# Minibinder design against a polymer-forming protein from Desulfovibrio litoralis

Target sequence: MSKDEFNAFLGTGTIYEGHLNFSGAVRIDGQFKGDIESDGTLILGKDAKVQATVHVGQLIVSGCITGEMKIAKKTIIHKTARLIGTLNTPVLVMEEGAVVQGTVNMLQGDAAIQSVGLVGELSEGKVELIE

Starting binder: SNLEEFMKEVMRIMDRYWRLLRRRGVKNPVAYINGTKVDEKGTMRTRMEFTEKDEDGEEKYLGEIEIEAKDGKVRIIKKKYLN

All structures and outcomes here are computed predictions, and none is confirmed by experiment.

## 1. Binder positions 12 and 18

Arginine 12 to tryptophan with tryptophan 18 to isoleucine reads as a large loss in predicted affinity. In the parent sequence, Arg12 has no lasting contact, while Trp18, on the first helix, covers target Met94, Glu95 and Glu96. The candidate cannot be placed reliably, perhaps because isoleucine is too small to span that surface.

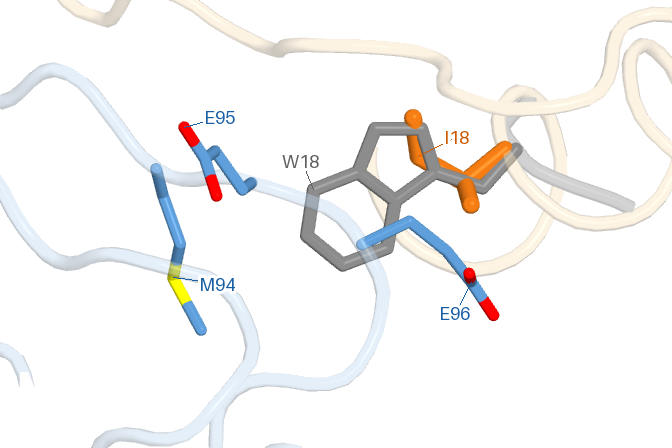
Tryptophan 18 to isoleucine beside target Met94, Glu95 and Glu96, with the old side chain gray, the new one orange and the target blue. Dashes in these pictures mark polar contacts in a single prediction; only those that persist from model to model count as bonds in the text.

## 2. Binder positions 3, 33 and 38

With leucine 3 to phenylalanine, isoleucine 33 to tryptophan and valine 38 to alanine, predicted association deteriorates sharply. No dependable complex emerges. Ile33, on the first strand, normally nestles against target Leu92 and Met106, where a bulky ring may not fit.

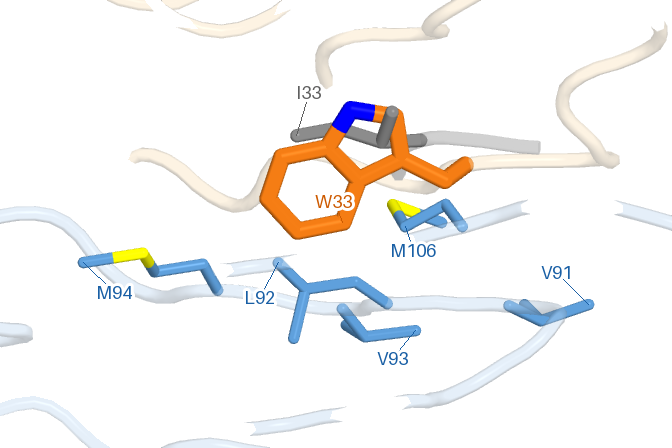
Isoleucine 33 to tryptophan near target Leu92 and Met106.

## 3. Binder positions 5, 30 and 72

The candidate with glutamate 5 to leucine, valine 30 to glutamate and glycine 72 to lysine has a far looser predicted grip. Its placement is uncertain. Only Val30 has a substantial contact in the parent sequence, with target Glu95, which could repel an incoming glutamate.

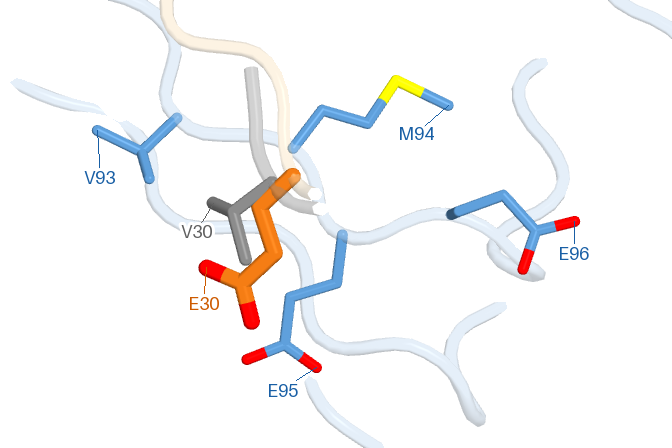
Valine 30 to glutamate near target Glu95.

## 4. Binder positions 22 and 31

Next are arginine 22 to glutamine and alanine 31 to glutamate, giving a much looser predicted binder. No reliable arrangement is found. Glutamine lacks the charge for Arg22's salt bridge to target Glu96, and glutamate may crowd the spot where Ala31 pairs backbones with target Met94.

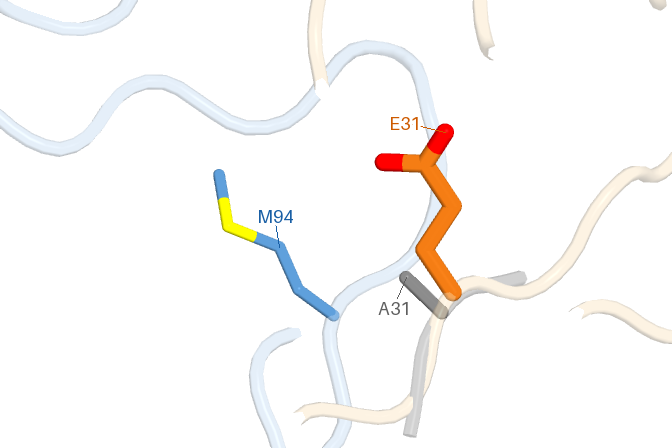
Alanine 31 to glutamate beside target Met94.

## 5. Binder positions 32 and 35

Tyrosine 32 to glutamate with glycine 35 to leucine reads as a gain in predicted affinity. Glu32 keeps tyrosine's contact with target Val93 and adds Val91. In the adjoining loop, Leu35 trades a backbone hydrogen bond to target Pro90 for packing against Met106 and Leu107. The added packing may outweigh both that bond and the one binder Thr36 loses to target Met106. This becomes the parent sequence.

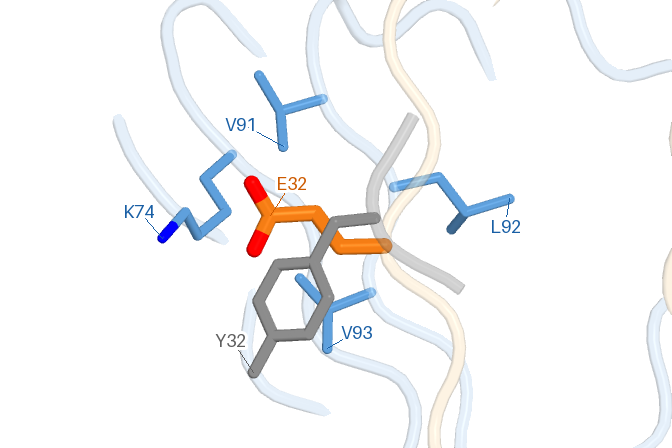
Tyrosine 32 to glutamate beside target Val91 and Val93.

## 6. Binder positions 3, 4 and 74

With leucine 3 to isoleucine, glutamate 4 to arginine and valine 74 to arginine, predicted association falls steeply. The parent's Leu3 touches target Asn105 and Leu107, Glu4 touches target Thr103, and Val74 pairs with the target's tail. Without a credible complex, the cause remains open.

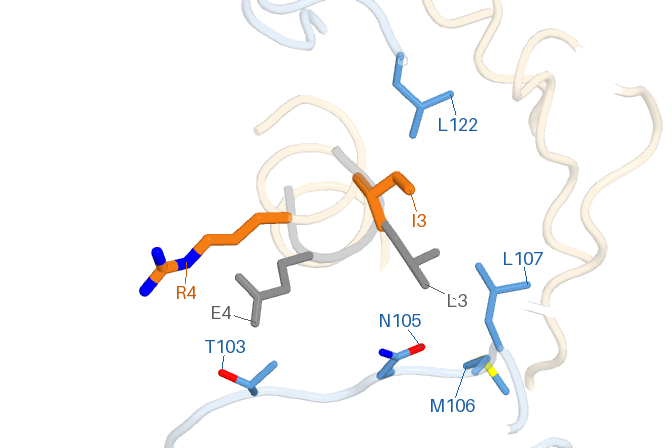
Leucine 3 to isoleucine and glutamate 4 to arginine near target Thr103, Asn105 and Leu107.

## 7. Binder positions 3, 4 and 35

The candidate with leucine 3 to glutamate, glutamate 4 to glutamine and leucine 35 to proline has a tighter predicted grip. Glu3 keeps leucine's contacts and adds a hydrogen bond to the backbone of target Met106, while Gln4 still meets target Thr103. As the binder shifts, Pro35 settles against target Pro90, Val91 and Gln108, and Thr36 regains its backbone bond. These gains plausibly offset lost contacts with the target's tail and Leu92. All three replacements carry forward.

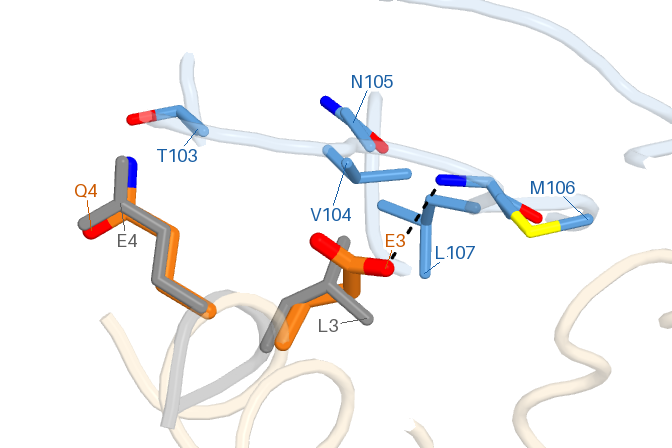
Leucine 3 to glutamate and glutamate 4 to glutamine along target Thr103 to Leu107.

## 8. Binder positions 14, 33 and 36

Here methionine 14 to isoleucine, isoleucine 33 to threonine and threonine 36 to isoleucine give a looser predicted binder. Ile14 no longer reaches target Met94, Thr33 stops packing against target Leu92, and Ile36 loses the backbone bond to target Gln108. Thinner hydrophobic coverage is a likely contributor.

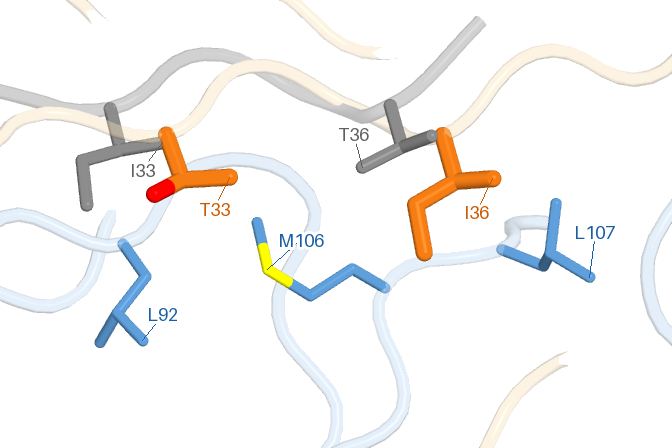
Isoleucine 33 to threonine and threonine 36 to isoleucine near target Leu92, Met106 and Leu107.

## 9. Binder positions 29, 30 and 36

Proline 29 to isoleucine, valine 30 to leucine and threonine 36 to isoleucine read as a loss in predicted affinity. Leu30 gains target Val93, but Ile29 gives up proline's packing on target Glu96, and Ile36 lacks both backbone bonds to target Met106 and Gln108. The binder moves, possibly loosening both ends of its first strand.

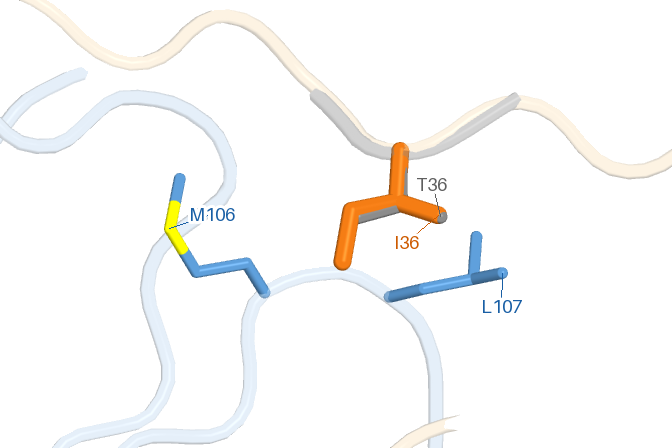
Threonine 36 to isoleucine beside target Met106 and Leu107.

## 10. Binder positions 14, 33 and 35

With methionine 14 to isoleucine, isoleucine 33 to alanine and proline 35 to glycine, predicted association worsens greatly. The side chains at 14 and 33 lose target Met94 and Leu92, respectively. Gly35 bonds to the backbone of target Pro90, which apparently cannot make up for so much missing packing.

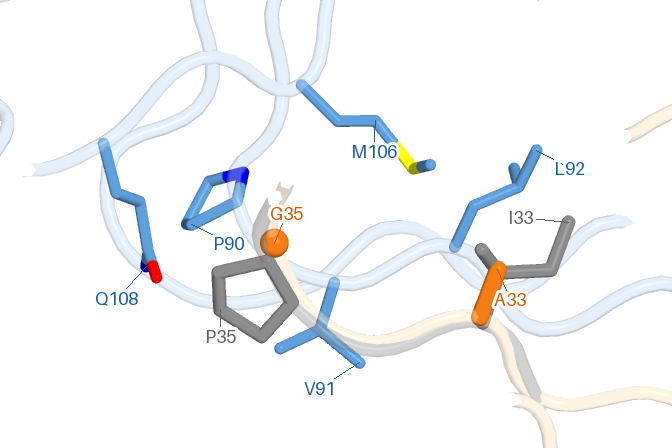
Isoleucine 33 to alanine and proline 35 to glycine near target Pro90, Val91 and Leu92.

## 11. Binder positions 18, 22 and 33

The candidate with tryptophan 18 to phenylalanine, arginine 22 to tyrosine and isoleucine 33 to lysine has a far looser predicted grip. It finds no convincing position. Tyrosine cannot form the salt bridge to target Glu96, and lysine would bring charge between hydrophobic target Leu92 and Met106; either could be costly.

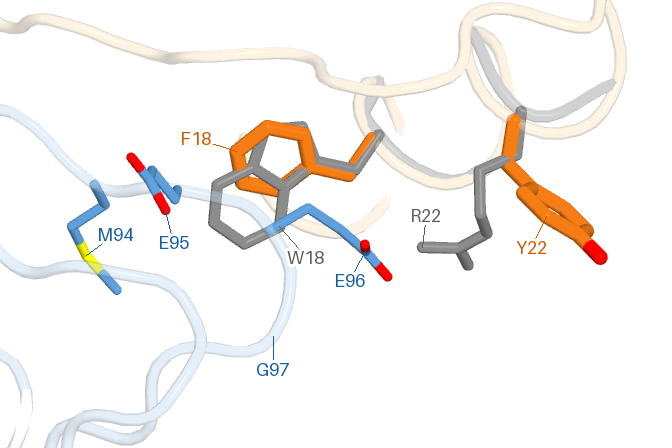
Tryptophan 18 to phenylalanine and arginine 22 to tyrosine near target Met94 to Gly97.

## 12. Binder positions 18, 22 and 38

Under evaluation are tryptophan 18 to leucine, arginine 22 to phenylalanine and valine 38 to threonine, yielding a much looser predicted binder. Leu18 and Phe22 both touch target Glu96, but the salt bridge and the ring's coverage of target Met94 and Glu95 vanish. Thr38 also leaves target Leu107 and Ala111. Packing alone seems insufficient at Glu96.

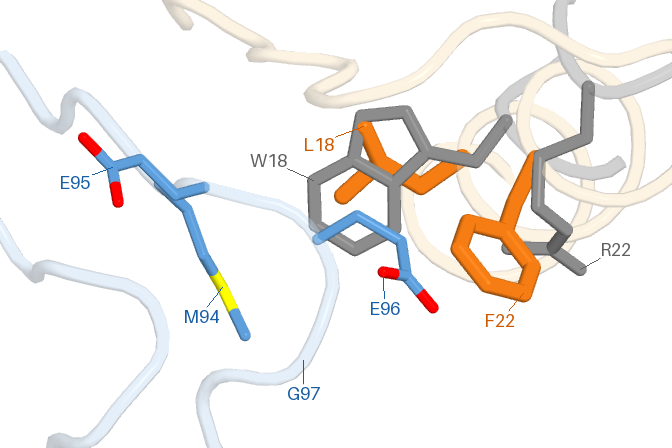
Tryptophan 18 to leucine and arginine 22 to phenylalanine near target Met94 to Gly97.

## 13. Binder positions 7, 22 and 29

Methionine 7 to glutamate, arginine 22 to glutamine and proline 29 to alanine read as a large loss in predicted affinity. Glu7 hydrogen-bonds to the backbone of target Met106 but abandons hydrophobic Val104. Gln22 only grazes target Glu96, and Ala29 keeps just its backbone bond there, probably leaving that residue poorly held.

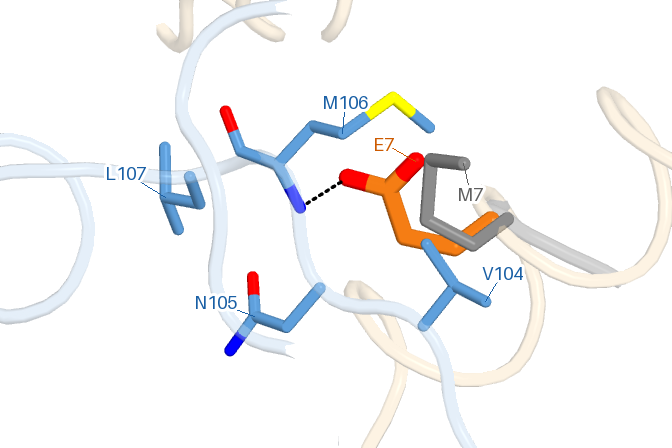
Methionine 7 to glutamate along target Val104 to Leu107.

## 14. Binder positions 3, 18 and 35

With glutamate 3 to alanine, tryptophan 18 to asparagine and proline 35 to glutamate, predicted association deteriorates badly. Ala3 loses the hydrogen bond to target Met106, Asn18 reaches only target Glu96, and Glu35 merely brushes target Pro90. The loss is probably spread across these sites.

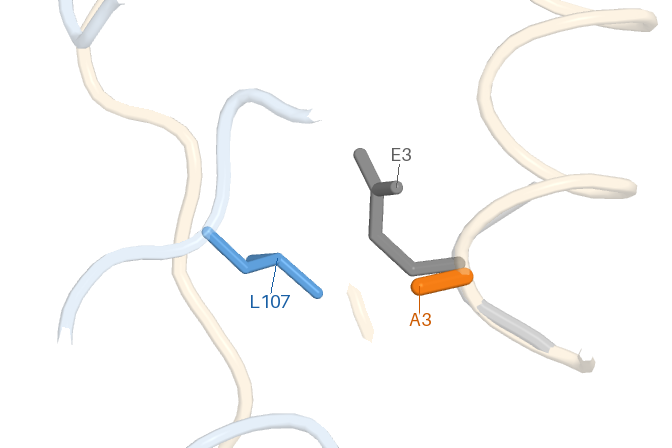
Glutamate 3 to alanine beside target Leu107.

## 15. Binder positions 14, 22 and 37

The candidate with methionine 14 to phenylalanine, arginine 22 to isoleucine and lysine 37 to phenylalanine has a much looser predicted grip. No trustworthy complex forms. Target Glu96 again loses its charged partner, and a rigid ring may fit poorly against target Met94. Lys37 has little contact to lose.

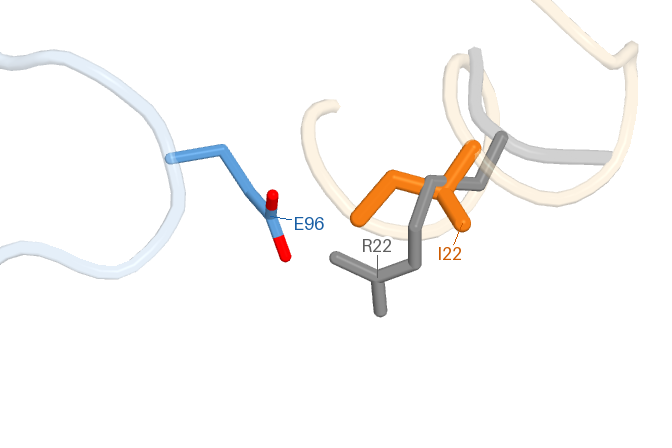
Arginine 22 to isoleucine beside target Glu96.

## 16. Binder positions 14, 18 and 38

Next are methionine 14 to lysine, tryptophan 18 to phenylalanine and valine 38 to glutamate, giving a tighter predicted binder. Lys14 still reaches target Met94, presumably through its long, flexible chain. Phe18 loses that contact but keeps target Glu95 and Glu96, while Glu38 trades valine's packing for glancing contact with target Leu107 to Asp110. The binder shifts, and the contacts do not explain the gain. This becomes the parent sequence.

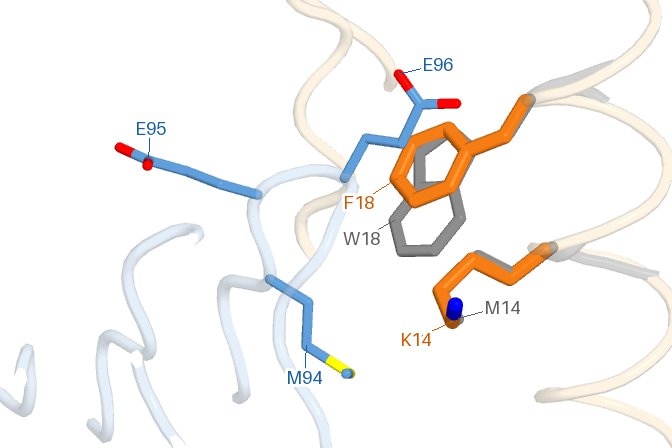
Methionine 14 to lysine and tryptophan 18 to phenylalanine near target Met94, Glu95 and Glu96.

## 17. Binder positions 66, 71 and 72

Glutamate 66 to arginine, aspartate 71 to valine and glycine 72 to alanine read as a large loss in predicted affinity. None of the original residues holds the target, and Val71 actually gains target Leu118, so contacts offer no explanation. Aspartate and glycine suit tight turns, and replacing them may strain this binder loop.

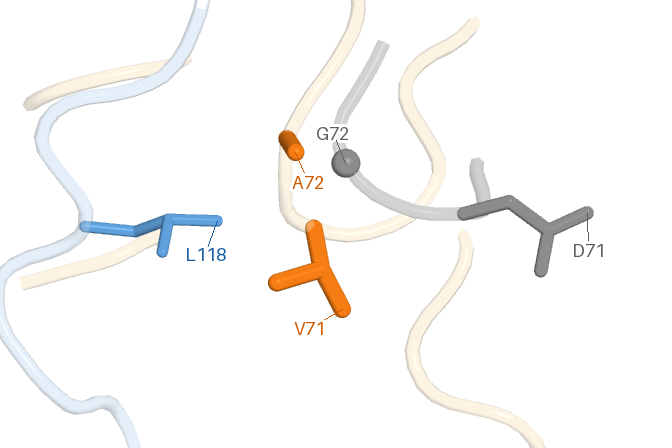
Aspartate 71 to valine and glycine 72 to alanine near target Leu118.

## 18. Binder positions 2, 37 and 38

With asparagine 2 to aspartate, lysine 37 to proline and glutamate 38 to lysine, predicted association weakens. Position 2 stays clear of the target, Pro37 loses target Gln114, and Lys38 makes no lasting contact. Proline may distort the second strand, since nearby Pro35 leaves target Pro90 and Val91.

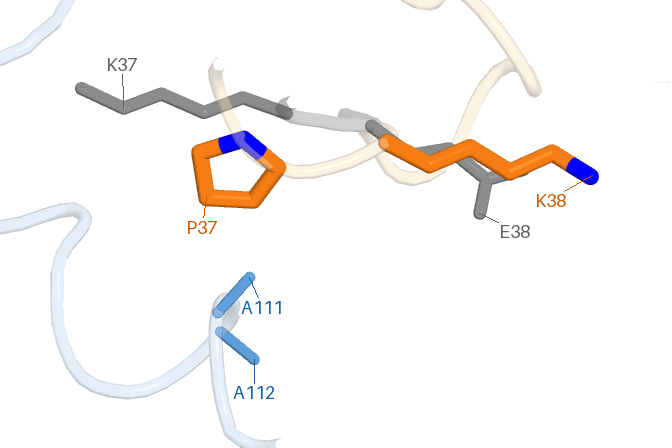
Lysine 37 to proline and glutamate 38 to lysine near target Ala111 and Ala112.

## 19. Binder positions 30, 35 and 36

The candidate with valine 30 to isoleucine, proline 35 to leucine and threonine 36 to isoleucine has about the same predicted grip. Ile30 keeps target Glu95, and Leu35 exchanges target Val91 for a backbone bond to Pro90. Ile36 retains both backbone bonds this time, suggesting that its earlier losses depend on the accompanying replacements. The parent sequence stays.

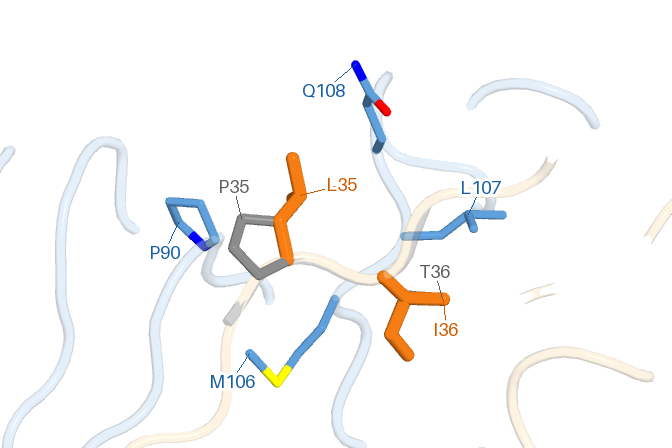
Proline 35 to leucine and threonine 36 to isoleucine near target Pro90 and Met106 to Gln108.

## What the predictions favor

Candidate 16 is the best overall, with a confidently modelled interface and far better predicted binding than the start. It carries Glu3, Gln4, Lys14, Phe18, Glu32, Pro35 and Glu38.

Final binder: SNEQEFMKEVMRIKDRYFRLLRRRGVKNPVAEINPTKEDEKGTMRTRMEFTEKDEDGEEKYLGEIEIEAKDGKVRIIKKKYLN

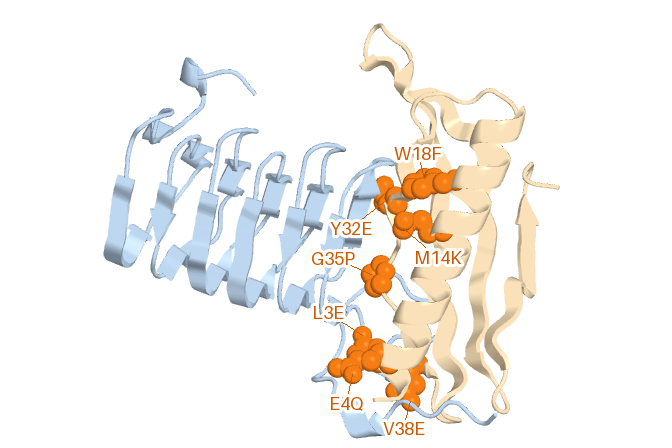
The final complex, with the target pale blue, the binder pale orange and side chains that differ from the start as orange spheres.

Because replacements come in groups, individual preferences are inferences. The predictions favor a binder strand whose residues 29, 31 and 33 pair with the backbone of target Glu96, Met94 and Leu92, followed by residue 36 bonding to target Met106 and Gln108. Binder Met7, Met11 and Ile33 supply hydrophobic cover for target Leu92, Met94, Val104 and Met106.

The target's acidic Glu95 and Glu96 suit binder Lys53 and Arg22, with an aromatic ring at 18 and proline at 29. Elsewhere on the binder, the predictions favor a hydrogen-bonding glutamate at 3, a long unbranched chain at 14, glutamate at 32, and proline or leucine at 35. They disfavor removing Arg22's charge, replacing Ile33, losing the ring at 18, putting acids at 30 or 31, proline at 37, and disturbing the loop at 71 and 72.